The surface covered by the binder was built mostly from β-strands, with aromatic and aliphatic side chains lying among acidic residues and a few polar loops. It belonged to a DUF1934 domain-containing protein from Falseniella ignava, and the sequence used may be a single domain of that protein.

Target sequence: MKRQSVEVKVKQLIRYSHCDEWEVEELSCEGIYTELKSYRKIEYQDAMQRNVSLKWANDAQIDHLEIRMPEYTLQFKHQLTTQTPYMTPQGLWLLDVHTNQLAYQASSDYVSLDIAYQLSVPQGPLGEYQFQLQFNH

The starting design, a minibinder of 70 residues: MKIRPKRFIPFVIIGVRITVLILEFDNGEKLILIYRPNKEKGKFYYTYDENIEEKDIEEGIKIMKELIRQ

Modelled complex:
Amino acid sequence: MKRQSVEVKVKQLIRYSHCDEWEVEELSCEGIYTELKSYRKIEYQDAMQRNVSLKWANDAQIDHLEIRMPEYTLQFKHQLTTQTPYMTPQGLWLLDVHTNQLAYQASSDYVSLDIAYQLSVPQGPLGEYQFQLQFNH
Amino acid sequence: MKIRPKRFIPFVIIGVRITVLILEFDNGEKLILIYRPNKEKGKFYYTYDENIEEKDIEEGIKIMKELIRQ
């Protein structure tokens, strides 16, 4: 078991319908990296001071990644669509998460995650997203 | 065109706050409005079905501004 504090760099690119430009949100913060036999995990607080936890299999390549947040959990499966229930005050909202690309690079002291995905609801699309996370350990 | 039931959802995508308003019109067409409250000026983004007109988008923006103020 390995568990250590690391500096996490997060970059999110967001593009909405009818817009050609990507909006960029960046964050650098302290996170806790956990490495077990079966999985790896990185935990940090986002810009709203809310807990975010990423979890993936401890393999050389991955095709699935989970991001857990207080309100819901996203499942990213390479080139597949998953469905995330999100309870709102106005009722249940079913969020479709389509993963275009799940890219993972790791060395003995470095991790890089890149997720390109699209969000939609039955009524229509909610945009295109890229999530990038990197840290040294 | 008459606006039918709407869904107003404050939403956070991995630390990014957005607010979504979904409007359905009586002909079954839809307008989805997205607002980024954390931007300095706040920006509205929208996607819509083929027969939605600019005046309907403007009305939707007015409705969303009223809902955000609450």

Nothing here was measured in an experiment; both the structures and the effects on binding were predicted by computation. Each candidate carried several binder replacements, chosen by a script and made in the parent, meaning the best design up to that point.

The first candidate, F11G/V20I/E24K, was expected to hurt binding, and the parent stayed. Binder Phe11, in the first strand, had rested against target Tyr72, Tyr86 and Leu95, whereas glycine only grazed Tyr86. Binder Ile20 kept target Leu126 but lost Trp93, and position 24 had no lasting contact. Removing a ring from a hydrophobic patch was a plausible cause, though it was not tested alone.

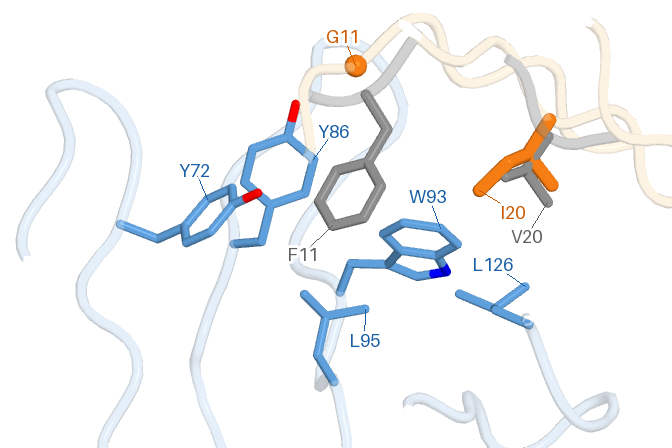
F11G and V20I near target Tyr72, Tyr86, Trp93, Leu95 and Leu126, with old side chains gray, new ones orange and target residues blue. The close-ups each come from a single predicted structure, whose polar contacts are dashed; the text follows the consensus of the predictions, so the two can differ.

P10E/K30I/E54L left the predicted chance of binding about the same and was not kept. Binder Pro10 had formed a backbone hydrogen bond to target Tyr86, which glutamate hardly reached. Binder Ile30 made less contact with target Gln123 than lysine had, and position 54, in the helix, stayed off the interface. The lost contacts were apparently either minor or compensated.

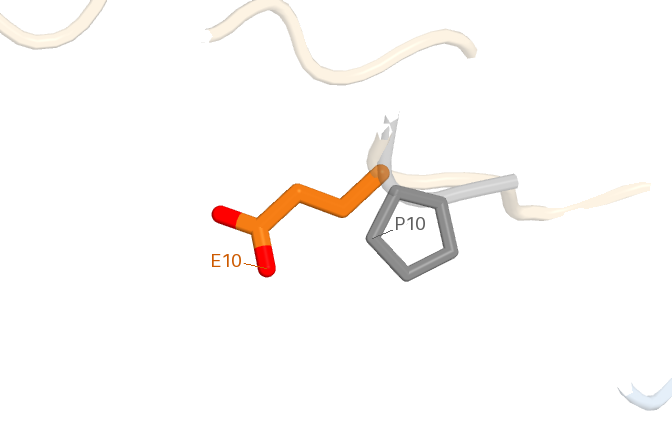
P10E, with no target residue near enough to draw.

With R7K/I13K/K39L, the design was far less likely to bind, by the model, and was dropped. It could not be placed reliably on the target, so only the old contacts offered clues. Binder Ile13 had lain against target Leu119 and Tyr129, while binder Arg7 and Lys39 made little or no contact. Burying a charge is costly, making Lys13 the leading suspect.

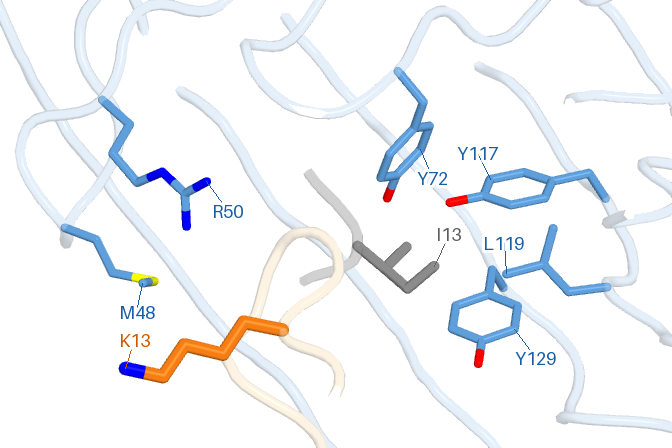
I13K laid onto the parent's pose, near target Tyr72, Tyr117, Leu119 and Tyr129.

F8L/V12N/I14L was expected to help, and this candidate became the parent. In the binder's loop, Leu14 sat among target Ile67, Met69, Leu74 and Phe131, as isoleucine had, keeping the backbone hydrogen bond to Gln12 and adding one to Tyr72. Binder Asn12 gave up valine's contact with target Met48, but its backbone now bonded to Tyr86 as well as Tyr72. Binder Leu8 preserved a backbone bond to target Gln90. A better-seated backbone may explain the gain, although binder Pro10 lost its bond to target Tyr86.

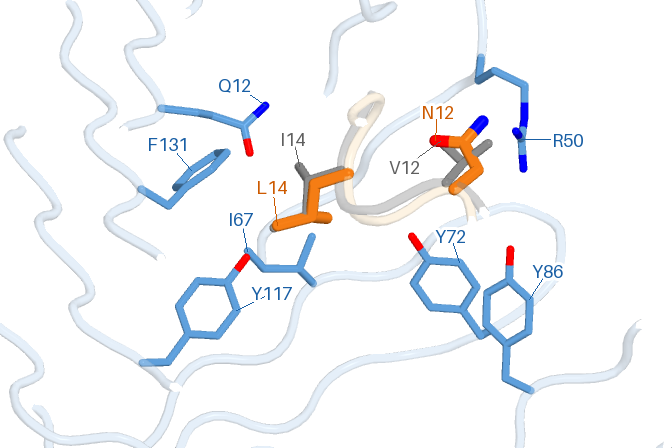
I14L and V12N among target Gln12, Ile67, Tyr72, Tyr86 and Phe131.

I9G/P10E/K30I made binding more likely, by the model, and all three replacements were carried forward. Binder Gly9 surrendered most of isoleucine's contact with target Thr88 and Trp93, and binder Ile30 only brushed target Gln123. However, binder Glu10 hydrogen-bonded to target Gln90 through both backbone and side chain, where proline had leaned on Pro89. Binder Arg7 also gained a bond to the backbone of target Leu92. Since P10E and K30I had earlier appeared in a neutral candidate, flexible glycine or the changed parent may have let the strand settle differently.

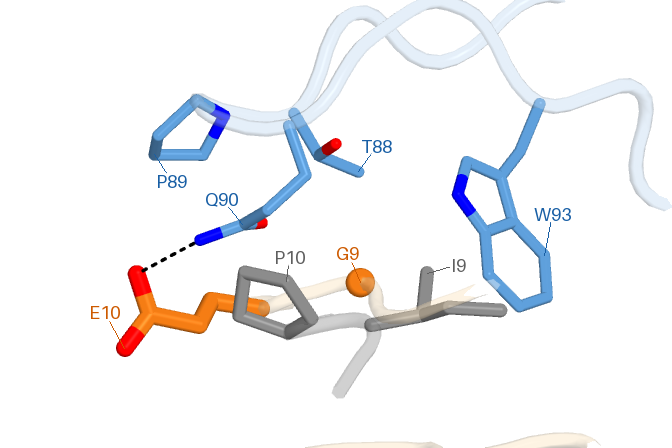
P10E and I9G beside target Thr88, Pro89, Gln90 and Trp93.

N12L/V20F/Y48E was expected to hurt badly and was discarded. Binder Leu12 kept its backbone bonds but exchanged asparagine's hydrogen bond to target Asp46 for contact with Met48 and Arg50. Binder Phe20 added target Val121, while binder Glu48 largely lost tyrosine's contact with target His18. Binder Glu10 also lost both bonds to target Gln90, suggesting that the added bulk displaced useful polar interactions.

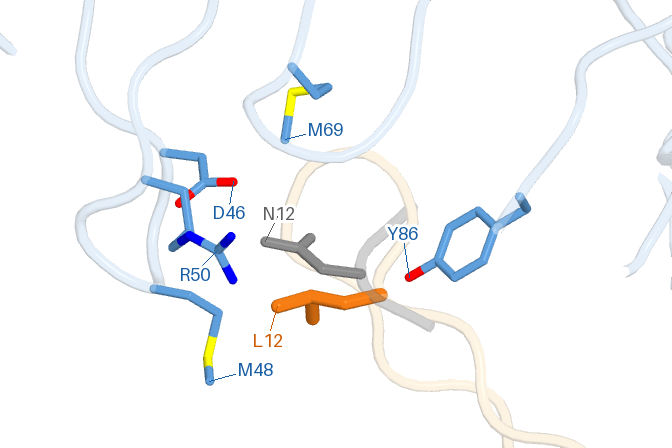
N12L near target Asp46, Met48, Arg50 and Tyr86.

The candidate I22V/I34S/Y45F was less likely to bind, by the model, so the parent stood. Binder Val22 retained target Trp93 and Gln123, but the small, polar Ser34 of the binder lost target Leu126. Without a hydroxyl, binder Phe45 could no longer hydrogen-bond to target Glu23. Either loss could have contributed.

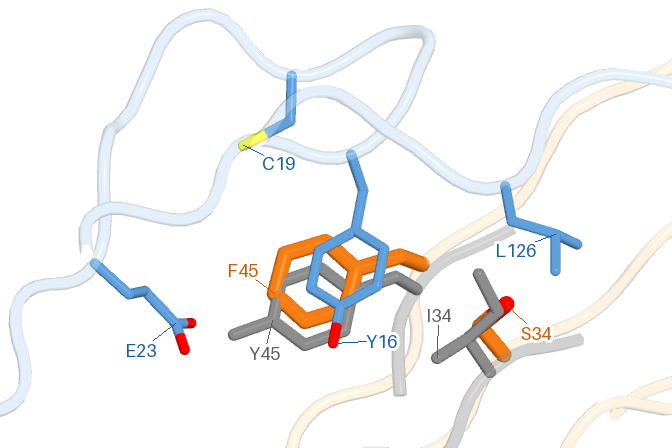
Y45F and I34S with target Tyr16, Cys19, Glu23 and Leu126.

K6I/K43Y/E54L was expected to help and gave a new parent. None of the new side chains touched the target consistently, and binder Lys43 had even formed a salt bridge with target Glu23, so direct contacts did not explain the result. The binder's fourth strand did engage differently: its Phe44 and Tyr46 gained contact with target Tyr16, while its Tyr45 left target Tyr16 and Glu23. The benefit may therefore have been indirect.

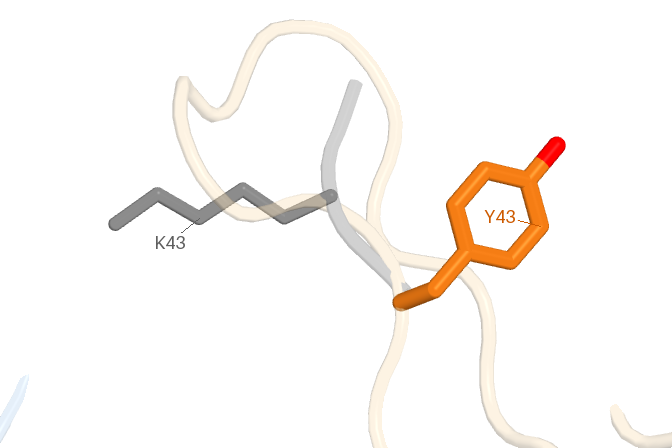
K43Y, with the old binder laid onto the new pose and no target residue close enough to show.

After L8I/R36L/Y46I, modelled binding was much less likely, and the candidate, lacking a dependable pose, was set aside. In the parent, binder Leu8 had touched target Gln90, and binder Arg36 had formed salt bridges with target Glu23 and Glu25. Binder Tyr46 had fitted among target Tyr16, Pro125 and Leu126 while hydrogen-bonding to the backbones of Ser17 and Gly127. Aliphatic side chains could supply neither the charge nor the hydroxyl, which probably mattered.

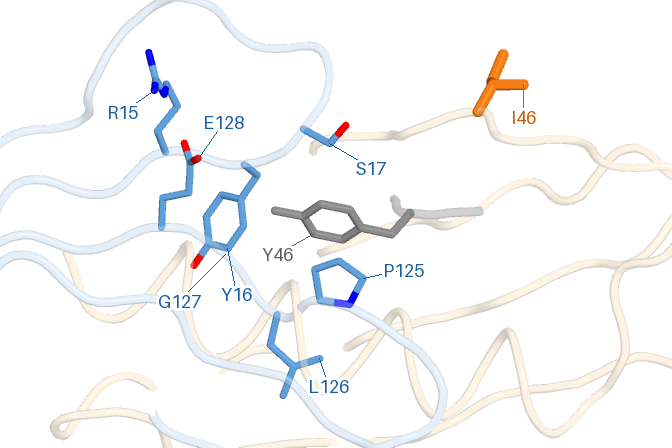
Y46I laid onto the parent's pose, among target Tyr16, Ser17, Pro125, Leu126 and Gly127.

L14A/I22F/Y48H was expected to hurt severely and went no further. Its position on the target was uncertain. Alanine at binder position 14 was presumably too short to fill the pocket of target Ile67, Met69, Leu74 and Phe131, though binder Phe22 might also have crowded target Trp93 and Gln123. Binder Tyr48 had made only glancing contacts.

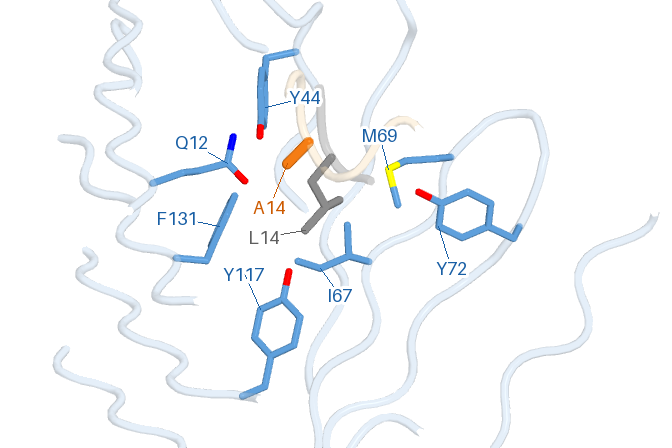
L14A with target Gln12, Ile67, Met69, Tyr72 and Phe131.

L8T/N12I/Y46L lowered the modelled likelihood of binding and was not adopted. Binder Thr8 added a backbone hydrogen bond to target Trp93, and binder Ile12 reached target Met48 and Arg50. Binder Leu46, however, merely skimmed target Ser17 and His18. The loss of tyrosine's broad packing and hydrogen bonds seemed to outweigh the additions.

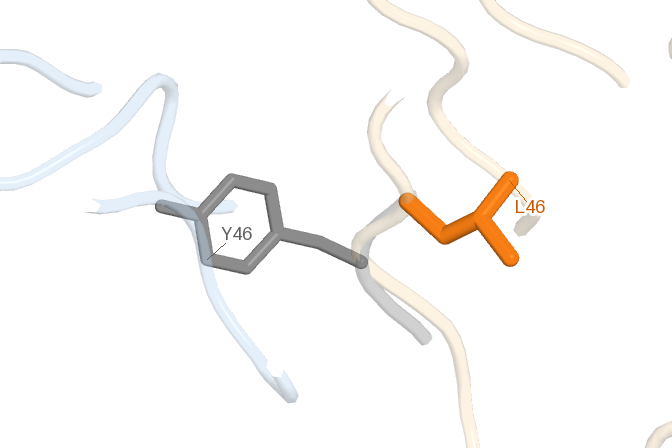
Y46L, with the old binder laid onto the new pose and no target residue within drawing range.

R7E/L8Y/E10T was expected to make little difference, and the parent remained. Binder Glu7 still lay against target Trp93, though without arginine's bond to the Leu92 backbone. Binder Tyr8 stayed on target Gln90, and binder Thr10 reproduced glutamate's hydrogen bonds to it. Hydrogen bonding thus appeared more relevant than charge at position 10.

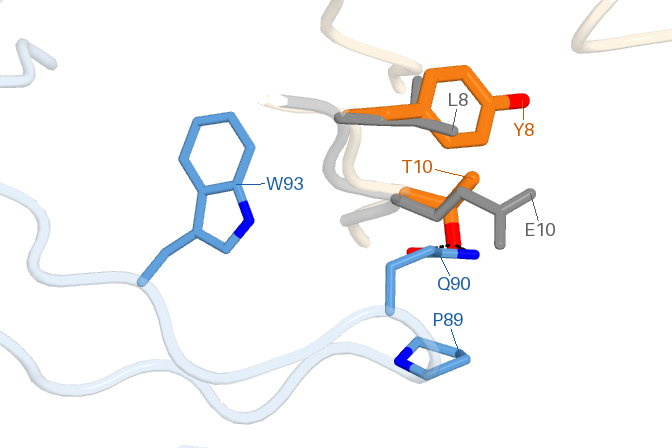
E10T and L8Y beside target Pro89, Gln90 and Trp93.

The design carrying L8Y/F11L/Y48K was less likely to bind, by the model, and was rejected. Binder Tyr8 again kept target Gln90. Binder Leu11 held target Tyr86 and Trp93 but lost Thr88 and Leu95, suggesting that leucine covered this patch less well than a ring. Binder Lys48 made no lasting contact, and binder Tyr46 lost its packing against target Tyr16 and its bond to Ser17, another possible cost.

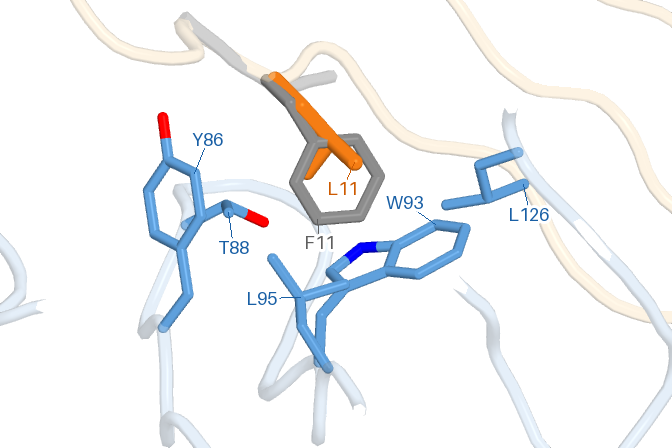
F11L among target Tyr86, Thr88, Trp93 and Leu95.

I34V/K39M/Y45F was expected to hurt, leaving the parent in place. The replaced residues offered little explanation: binder Val34 kept target Tyr16 and Leu126, binder Phe45 kept target His18, and position 39 remained marginal. The effect may have passed through binder Tyr46, which lost contact with target Tyr16 and Leu126 and its bond to Ser17.

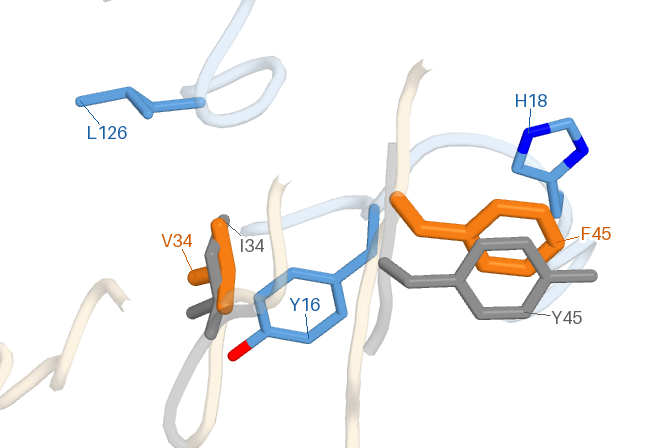
Y45F and I34V near target Tyr16, His18 and Leu126.

R7L/L8I/Y45I made binding far less likely, by the model, and was not retained. Binder Leu7 could not form arginine's bond to the backbone of target Leu92, but a neutral candidate had lost that bond too. Binder Ile8 kept target Gln90. Perhaps more important, binder Ile45 shifted from target His18 to Tyr16, while binder Tyr46 lost target Tyr16, Pro125 and the Ser17 bond.

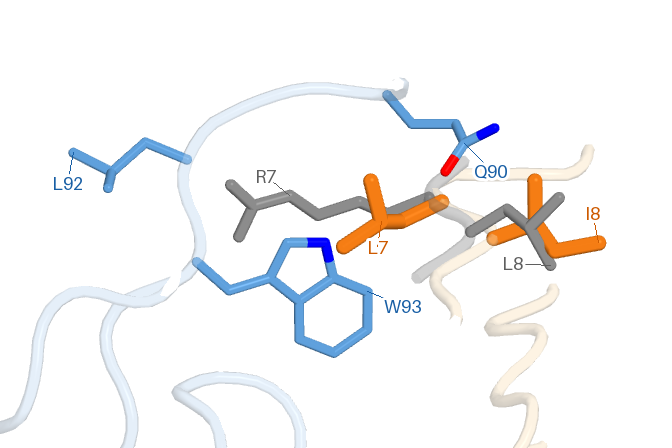
L8I and R7L beside target Gln90, Leu92 and Trp93.

For L8M/I32V/F44W, the expected harm was large, and the parent was kept. No trustworthy pose emerged, leaving the cause unclear. Binder Leu8 had touched target Gln90, binder Ile32 had met target Gln123 and Gly124, and binder Phe44 had rested on target Tyr16 and His18, where tryptophan might have been too large.

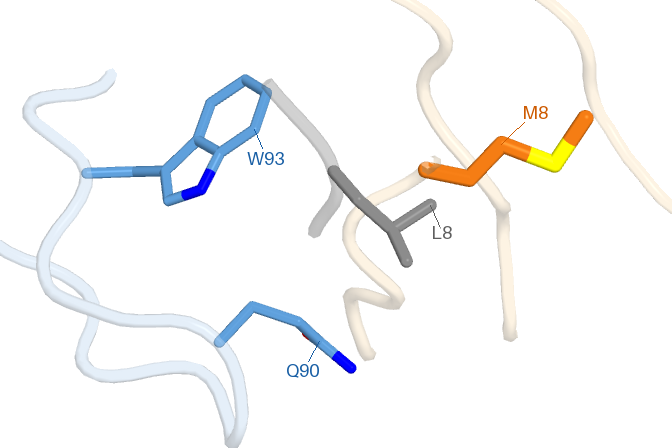
L8M laid onto the parent's pose, near target Gln90 and Trp93.

F11L/V16W/I32Y was expected to hurt greatly and was not carried forward. Binder Trp16 reached beyond target Ile14 to Glu23, Glu25 and Tyr129, and binder Tyr32 added bonds to the backbones of target Gln123 and Gly124. Yet binder Leu11 retained only target Tyr86, and binder Tyr46 again lost target Tyr16 and the Ser17 bond. The new contacts apparently came at the expense of better ones.

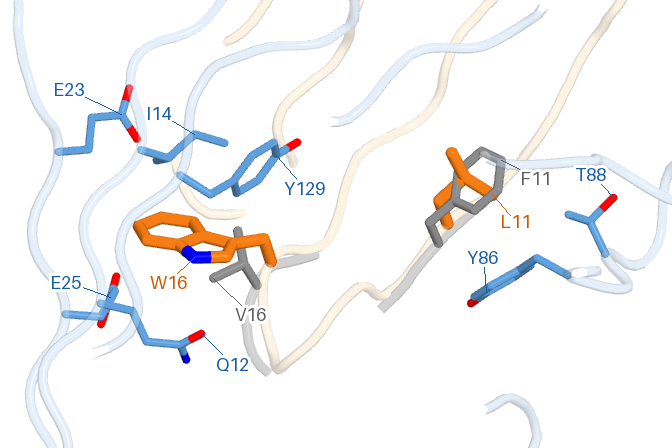
V16W and F11L with target Ile14, Glu23, Glu25, Tyr86 and Tyr129.

The best design overall combined F8L/V12N/I14L, I9G/P10E/K30I and K6I/K43Y/E54L. By the model, it was far more likely to bind than the starting design, and its interface was predicted with confidence.

Final sequence: MKIRPIRLGEFNILGVRITVLILEFDNGEILILIYRPNKEKGYFYYTYDENIELKDIEEGIKIMKELIRQ

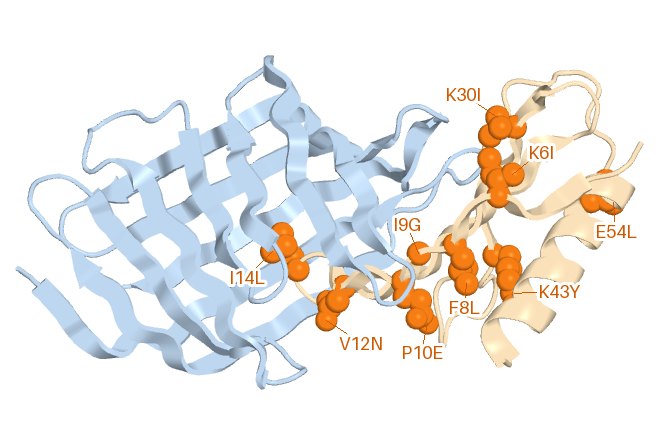
The final complex, with the target pale blue, the binder pale orange and side chains that differ from the start as orange spheres.

Because replacements came in groups, the preferences of single positions remained inferences. The predictions favored a binder with three anchors: an aromatic Phe11 against target Tyr86, Thr88, Trp93 and Leu95; a large aliphatic Leu14 among target Ile67, Met69, Leu74 and Phe131; and Tyr46, packing near target Tyr16 and bonding to the backbones of Ser17 and Gly127. Aliphatic side chains at binder positions 13, 16, 20, 22, 32 and 34 supported them, as did binder Phe44 and Tyr45. The favored polar contacts came from binder Asn12, with backbone bonds to target Tyr72 and Tyr86, from a hydrogen-bonding residue at binder position 10 facing target Gln90, and from binder Arg36 beside target Glu23 and Glu25.

The predictions argued against shrinking the anchors, placing a charge at binder position 13, removing the charge at 36, or adding bulk at 16, 20, 22 or 44. They also favored leaving the surroundings of binder Tyr46 intact, since even conservative replacements elsewhere coincided with the loss of its contacts.